# Design review: a minibinder against a Thermotogota thioesterase-like protein

The starting design is a 68-residue minibinder that sits across several strands of its target, a fluoroacetyl-CoA-specific thioesterase-like domain-containing protein from Thermotogota. Every structure and binding outcome here comes from computation, not measurement.

Target sequence: MTNLELLRGQSKTVERVVDESCLWNEDQEMAMFSYASTSGLSALVFHVAYEMIQPFLDENEVSVVIAADVRHISPVHVSERLAVGVKVIDIQDNRIKMRGVIMKGESKVLEMEFVRAVVSRNYLRRISIEKTT

Starting binder: QRTADDFEFEVLRKLSDENGVTVYEAELKDGSIVTLKVKDGLIYIYDADGNFLFAMFESDYPVSNYER

Folding the sequences together gives this model.
Amino acid sequence: MTNLELLRGQSKTVERVVDESCLWNEDQEMAMFSYASTSGLSALVFHVAYEMIQPFLDENEVSVVIAADVRHISPVHVSERLAVGVKVIDIQDNRIKMRGVIMKGESKVLEMEFVRAVVSRNYLRRISIEKTT
Amino acid sequence: QRTADDFEFEVLRKLSDENGVTVYEAELKDGSIVTLKVKDGLIYIYDADGNFLFAMFESDYPVSNYER
Repeated sequence: MTNLELLRGQSKTVERVVDESCLWNEDQEMAMFSYASTSGLSALVFHVAYEMIQPFLDENEVSVVIAADVRHISPVHVSERLAVGVKVIDIQDNRIKMRGVIMKGESKVLEMEFVRAVVSRNYLRRISIEKTT
Repeated sequence: QRTADDFEFEVLRKLSDENGVTVYEAELKDGSIVTLKVKDGLIYIYDADGNFLFAMFESDYPVSNYER
């Protein structure tokens, strides 16, 4: 197993522009106002966390989100520029507990606590193949 | 796209510390003087005119190391 203790205390904050993949479109009439969905914004946090974590892992390993507690504090739109930050707050076995935040200027847009599990790529492939048999 | 690395700083002095908010004067790599507000594990960076520049987790550049 990779030594995950190297991740303890690690954080990453990057600026991201909200693209159309984040569009809130559950309501077809409201889609014209270009609000970002909670799930789209959450994906921004998850992707930044992935980018921070993967360089510390073996090439045969990936991290996956297995739990998340999300609070969507204020609305934002597609095309807005946001700061997306992630931070490791604890590591136990193959699990990385994290905090995430999205900022529009000095205002919080979204915050979360989430857990990523480090797993084998081969394990995930094997499960996928067995399910189709 | 900007990152925390674009706002690496050296703390010059503490300006205040009350009600869970700590304020510092700091210098960026280009020599410009900024104000840092530290609250809830986050750093908020403002230019000399008071305009907001960037926010990041304190763990990117832990400010507590400059108070000794």

The binder's N-terminal loop runs alongside a target strand, with Arg2 and Ala4 pairing backbone to backbone with target Glu15 and Thr13. Its fifth strand lays Phe57 over target Gly85, Val86, Lys87, Arg99 and Val101. Binder Tyr44, Tyr46, Phe52 and Ala55 gather around target Met103, Gly105 and Glu106, while binder Ser59 and Asp60 hydrogen-bond to target Ser11.

All changes are on the binder. Each mutant is made from, and compared with, the baseline, meaning the best design so far.

## 1. Q1Y, F52Y, F57Q

In the starting design, Gln1 rests on target Glu15, Phe52 on target Gly105 and Glu106, and Phe57 on the patch around target Gly85. The predicted effect on binding is a reduction, and the baseline stands.

The mutant has no reliable placement on the target. A likely cause is that glutamine cannot cover the patch as a flat, nonpolar ring does, although the other changes may contribute.

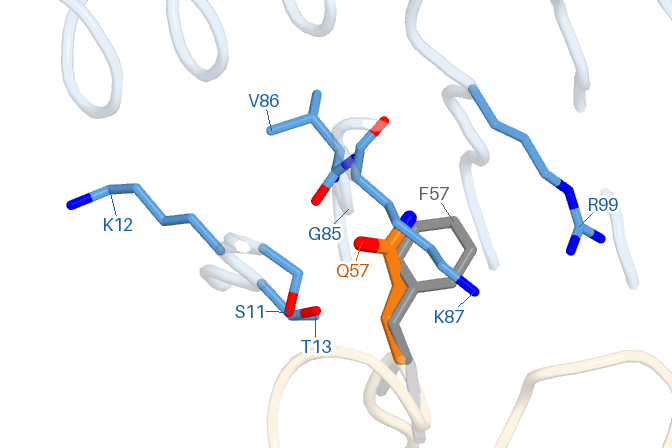
F57Q overlaid on the earlier pose, with the old side chain gray, the new one orange and target residues, including Gly85, Lys87 and Arg99, blue. These views use one predicted model apiece and draw its polar contacts as dashes; only those that persist from model to model count as bonds in the text.

## 2. Y44F, A55P, F57Y, D60E

Binder Tyr44 touches target Met103 and Glu106, Ala55 touches that same methionine, Phe57 covers the target's Gly85 patch, and Asp60 hydrogen-bonds to target Ser11 and Thr13. These changes are predicted to help binding, and all enter the baseline.

Phe44 keeps its neighbors, Pro55 adds target Ala83, and Tyr57 holds the patch apart from target Arg99. Glu60 lies against target Lys12 and bonds to the backbone and side chain of target Thr13. Proline's extra nonpolar surface and glutamate's reach may outweigh the backbone hydrogen bonds lost at binder Arg2 and Asp40, but no change is tested alone.

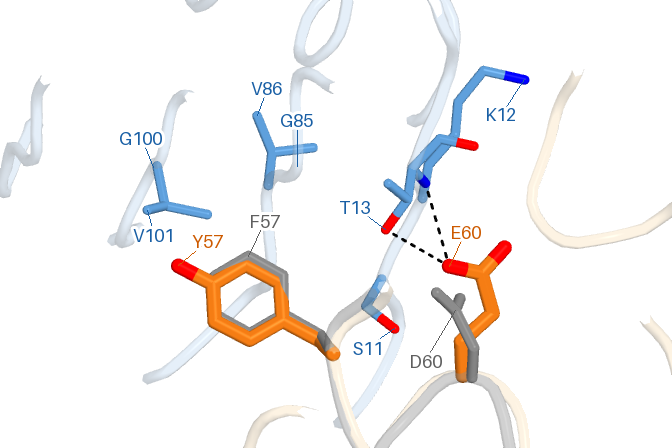
F57Y and D60E beside target Ser11, Lys12, Thr13, Gly85 and Val101.

## 3. M56T, Y57D

Binder Met56 leans on target Thr13, and Tyr57 covers target Gly85, Val86, Lys87 and Val101. The expected consequence is greatly weakened binding, so neither change is kept.

No dependable complex emerges. Aspartate probably leaves the patch uncovered and puts a charge against nonpolar surface, a cost that nearby target Lys87 does not appear to offset.

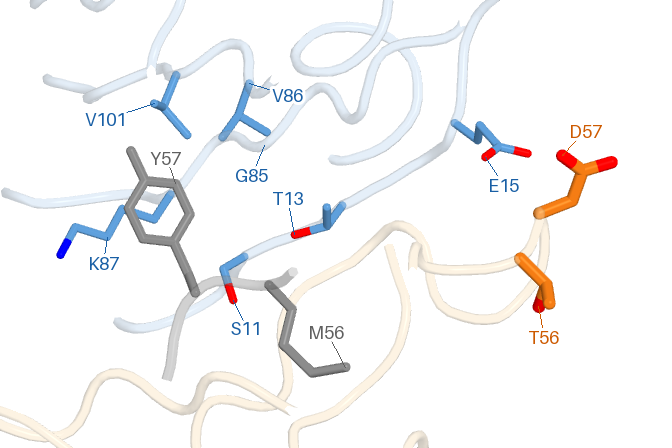
Y57D and M56T overlaid on the earlier pose, near target Thr13, Gly85, Lys87 and Val101.

## 4. Q1R, R2Q, A4I, F54Y

In the baseline, Gln1 hydrogen-bonds to target Arg16, Arg2 forms a salt bridge with target Glu15, and Ala4 and Phe54 meet target Thr13. This mutant's predicted affinity falls far below the baseline's, and it is set aside.

Its position on the target is uncertain. Losing the salt bridge, placing a positive charge near target Arg16 and crowding the backbone pairing with isoleucine are all possible causes.

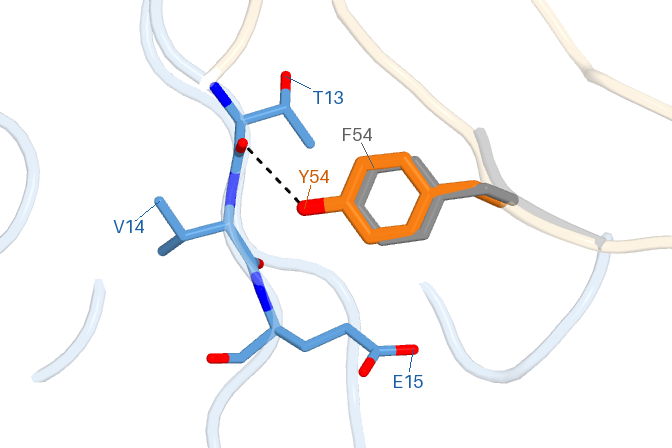
F54Y next to target Thr13, Val14 and Glu15.

## 5. R2Y, P55H, E60S

Binder Arg2 pairs with target Glu15, Pro55 sits on target Ala83 and Met103, and Glu60 spans target Ser11 to Thr13. Judged against the baseline, these changes confer sharply diminished binding in the prediction and are dropped.

The mutant finds no convincing fit. Histidine may be too large and polar for proline's site, while tyrosine lacks arginine's charge and serine lacks glutamate's reach.

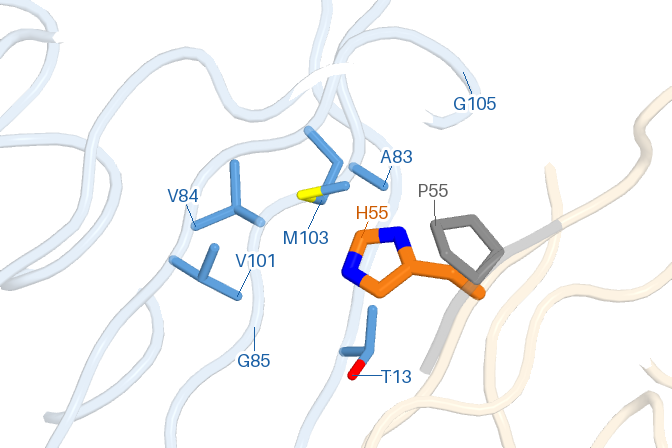
P55H among target Ala83, Val101 and Met103.

## 6. M56F, Y57F

Binder Met56 contacts target Thr13, and Tyr57 lies on the target's Gly85 patch. With phenylalanine at both positions, the modelled binder plausibly binds worse, leaving the baseline as it is.

Both rings touch the same residues as their predecessors, so the contacts do not explain the decline or show which change causes it.

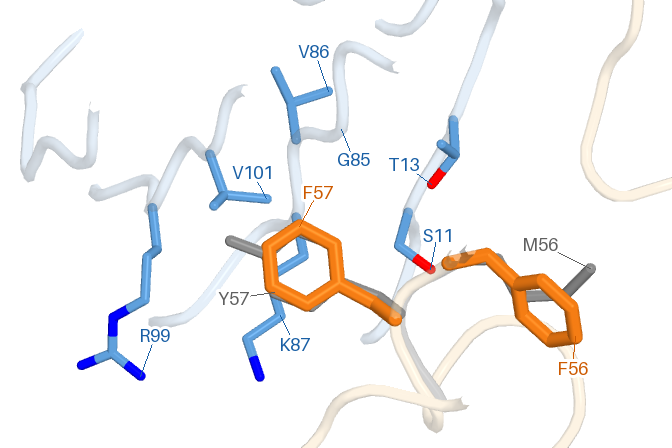
Y57F and M56F with target Thr13, Gly85, Lys87 and Val101.

## 7. F54I, Y57F

Binder Phe54 rests against target Thr13, and Tyr57 against target Gly85 to Lys87 and Val101. The computed effect on binding is a large reduction, and the pair is discarded.

No trustworthy pose results. Because the starting design docks with Phe57, suspicion falls more on Ile54, whose branched side chain may be a poor substitute for a flat ring.

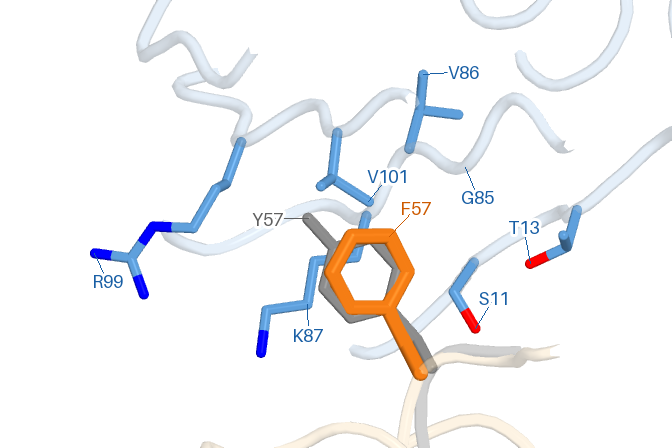
Y57F facing target Gly85, Val86, Lys87, Arg99 and Val101.

## 8. G41D, L42M

Binder Gly41 has no lasting contact with the target, and Leu42 only grazes target Met103. The changes help predicted binding, and both are carried forward.

Asp41 forms a salt bridge with target Lys87, while Met42 brushes target Val101. The new charge pair, at the rim of the patch under binder Tyr57, is an appealing explanation, though its share cannot be separated from methionine's.

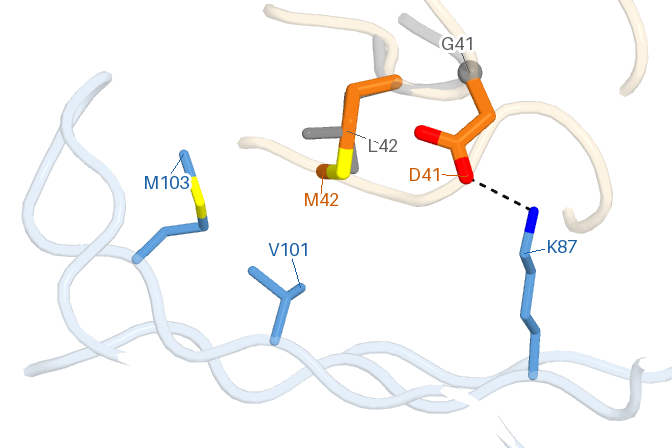
L42M and G41D near target Lys87, Val101 and Met103.

## 9. R2N, M56L, Y57T

Binder Arg2 bridges to target Glu15, Met56 lightly touches target Thr13, and Tyr57 covers the target's Gly85 patch. The predicted consequence is much weaker binding, so the baseline holds.

The complex cannot be modelled with confidence. As with glutamine and aspartate, threonine at position 57 removes the ring, which probably compounds the loss of arginine's salt bridge.

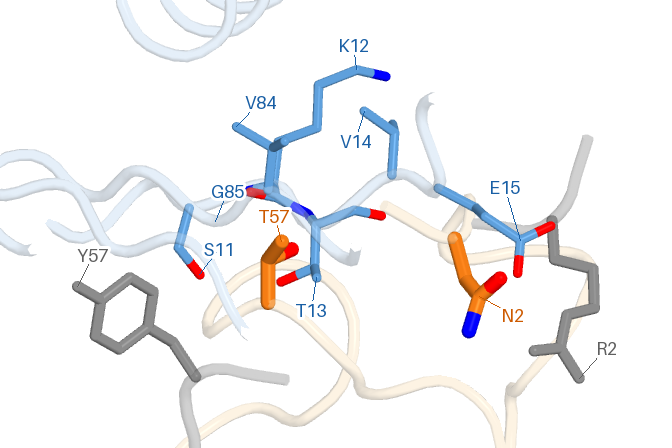
Y57T and R2N overlaid on the earlier pose, with target Thr13, Glu15 and Gly85.

## 10. R2A, A4G, Y46F, F54M

Binder Arg2 and Ala4 pair with target Glu15 and Thr13, Tyr46 hydrogen-bonds to target Glu106, and Phe54 lies on target Thr13 and Val14. Computed affinity decreases steeply relative to the baseline, and the mutant goes no further.

There is no reliable pose to inspect. Arginine's charge, tyrosine's hydroxyl and phenylalanine's ring disappear together, so the loss cannot be assigned to any one change.

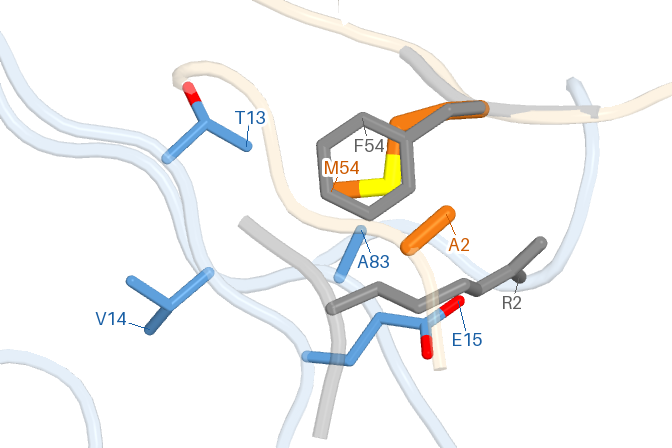
F54M and R2A beside target Thr13, Val14, Glu15 and Ala83.

## 11. E10T, V23T, M42L, Y57F

Binder Glu10 and Val23 make no regular target contact, Met42 skims target Val101, and Tyr57 occupies the target's Gly85 patch. Judged against the baseline, the set confers about the same predicted binding and is not adopted.

Neither threonine engages the target, and Leu42 grazes target Val101, Met103 and Lys108. Phe57 keeps the patch and adds target Arg99, which also gains a salt bridge from binder Asp41. This suggests that the ring at position 57 matters more than its hydroxyl.

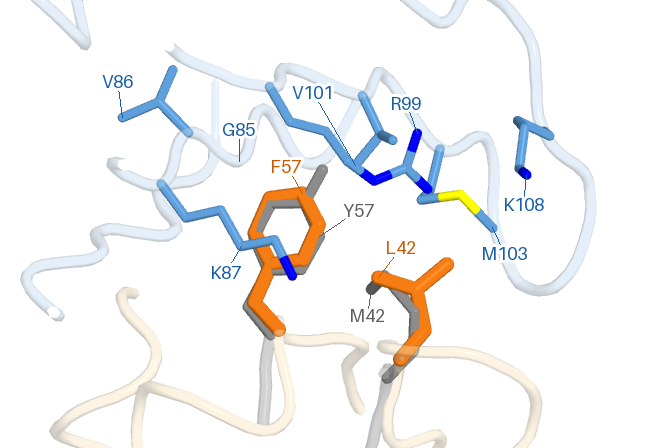
Y57F and M42L with target Gly85, Arg99, Val101, Met103 and Lys108.

## 12. D41F, F52L, F54M

Binder Asp41 pairs with target Lys87, Phe52 covers target Gly105 and Glu106, and Phe54 meets target Thr13 and Val14. With these changes in place, the modelled binder plausibly binds far worse, and none is retained.

Phe41 makes no stable contact and Leu52 reaches only target Gly105, while Met54 extends to target Glu15. Elsewhere, binder Lys37 gains a salt bridge to target Glu106, and Gln1 loses its hydrogen bond to target Arg16. The gains apparently cannot repay the loss of the original charge pair and aromatic packing.

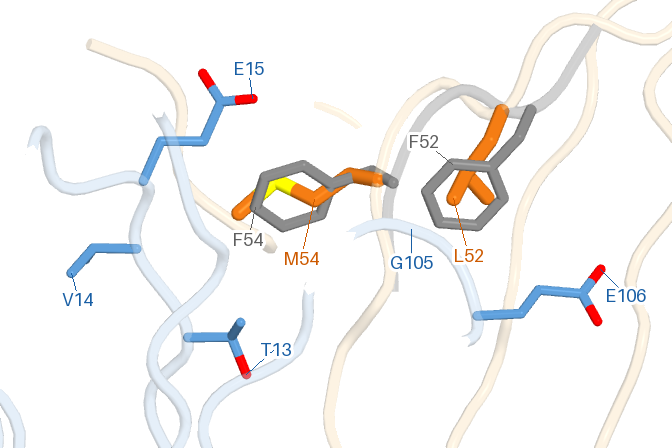
F54M and F52L against target Thr13, Val14, Glu15, Gly105 and Glu106.

## 13. Q1K, F52R, M56S, Y57Q

Binder Gln1 meets target Glu15 and Arg16, Phe52 the target's Gly105 loop, Met56 the edge of target Thr13, and Tyr57 the target's Gly85 patch. The expected effect on binding is a severe reduction, and the baseline stays.

The binder has no well-defined placement. Exchanging both rings for flexible polar side chains likely strips away much of its nonpolar contact surface.

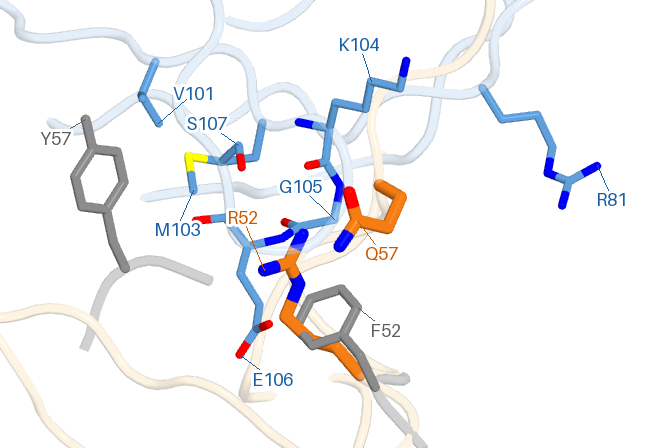
Y57Q and F52R overlaid on the earlier pose, near target Val101, Met103, Gly105 and Glu106.

## 14. M56Y, E58D, Y61F

Binder Met56 only just reaches target Thr13, while Glu58 and Tyr61 have no consistent target partner. These changes are computed to help binding, and all join the baseline.

Tyr56 settles against target Thr13, although binder Glu60 loses a hydrogen bond to that residue. Asp58 and Phe61 stay off the interface. Fuller packing may contribute, but Phe56 makes the same contact in mutant 6 without an overall gain, so the contacts explain this only partly.

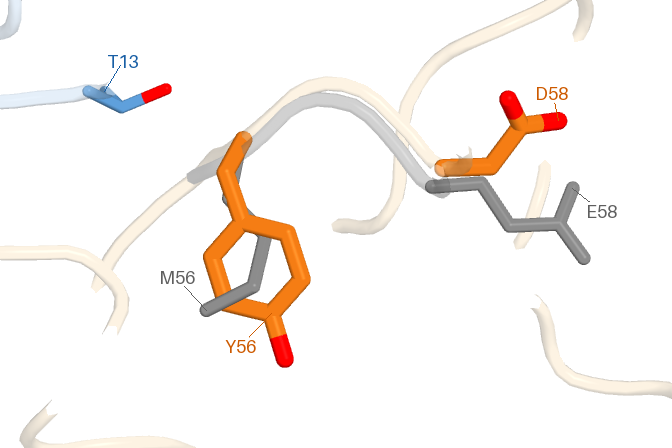
M56Y and E58D with target Thr13.

## 15. Q1M, F7Y, E67I

Binder Gln1 touches target Glu15 and hydrogen-bonds to target Arg16, whereas Phe7 and Glu67 make no sustained contact. The predicted consequence is strengthened binding, and this mutant becomes the baseline.

Met1 lies along target Glu15 and Arg16, and binder Glu60 regains its bond to target Thr13. Methionine may suit the hydrocarbon stems of those charged side chains. Tyr7 and Ile67 remain out of contact, though indirect effects are possible.

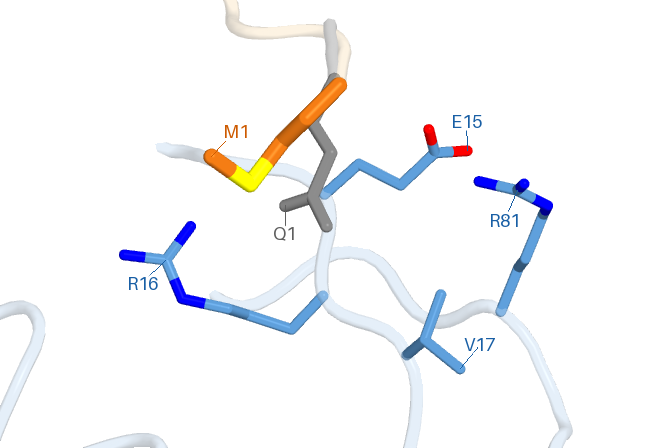
Q1M among target Glu15, Arg16, Val17 and Arg81.

## 16. M42V, F52A

Binder Met42 now packs against target Val101 and Met103, and Phe52 against target Gly105 and Glu106. Modelled affinity drops far below the baseline's, so both changes are left behind.

No credible docking is found. Both replacements are shorter and probably fail to reach the surfaces that methionine and phenylalanine cover.

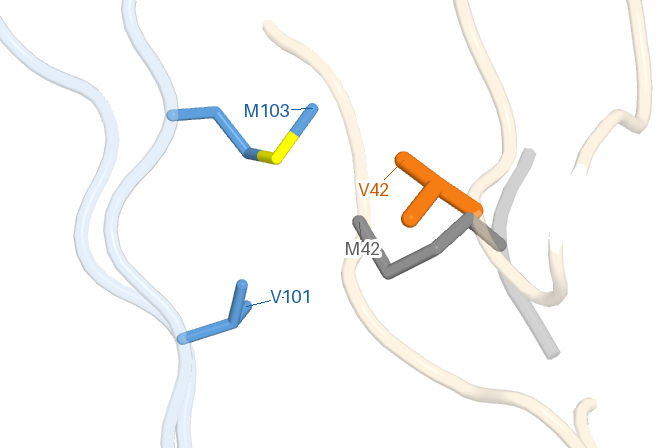
M42V beside target Val101 and Met103.

## 17. A4G

Binder Ala4 makes a backbone-to-backbone hydrogen bond with target Thr13. Judged against the baseline, A4G confers improved predicted binding and is kept.

Gly4 preserves that bond while other contacts shift. Binder Met1 reaches target Val17, Phe54 leaves target Val14, and Glu60 trades hydrogen bonds with target Ser11 and Lys12 for packing on target Ser11 and Thr13. Glycine's freer backbone may let the N-terminal loop settle more comfortably. Since the change is isolated here, the loss in mutant 10 probably stems from its companions, although that baseline differs.

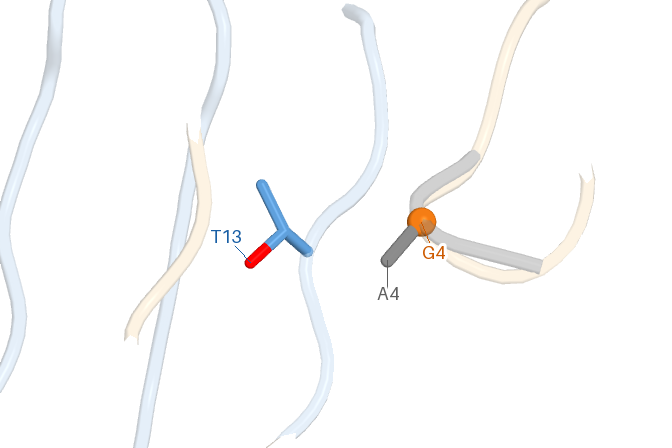
A4G next to target Thr13.

## The best design and what the target favors

Mutant 17 is the best design overall, with a confidently modelled interface and predicted binding far better than the start's. It combines the changes from mutants 2, 8, 14, 15 and 17.

Final binder: MRTGDDYEFEVLRKLSDENGVTVYEAELKDGSIVTLKVKDDMIFIYDADGNFLFPYYDSEFPVSNYIR

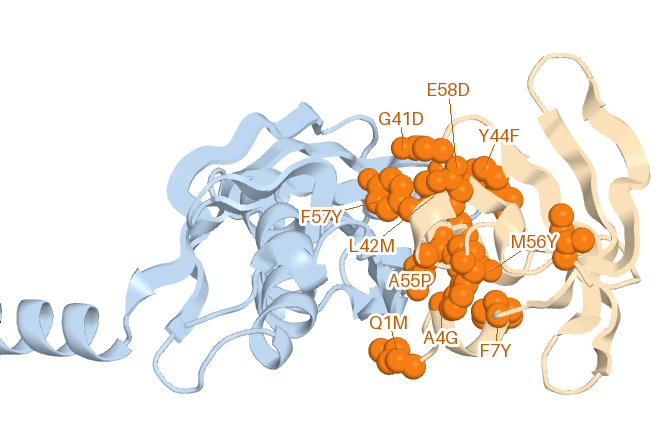
The whole final complex, with the target pale blue, the binder pale orange and side chains that differ from the start as orange spheres.

The predictions favor an aromatic ring at binder position 57, tyrosine or phenylalanine, over target Gly85 to Lys87 and Val101. They also favor Phe52 on the target's Gly105 loop, Phe54 and Tyr56 beside target Thr13, and nonpolar Met42, Phe44 and Pro55 around target Met103.

At the rim, the favored designs match charges and hydrogen bonds: binder Arg2 with target Glu15, Asp41 with target Lys87, Tyr46 with target Glu106, and Ser59 and Glu60 with target Ser11 and Thr13. The binder's N-terminal loop fares best with Met1, Gly4 and its backbone pairing intact.

The predictions argue against polar, nonaromatic residues at position 57, giving up the rings at 52 or 54, and replacing Arg2. Only the preference for Gly4 rests on a single change, so the rest is inferred from changes made in groups.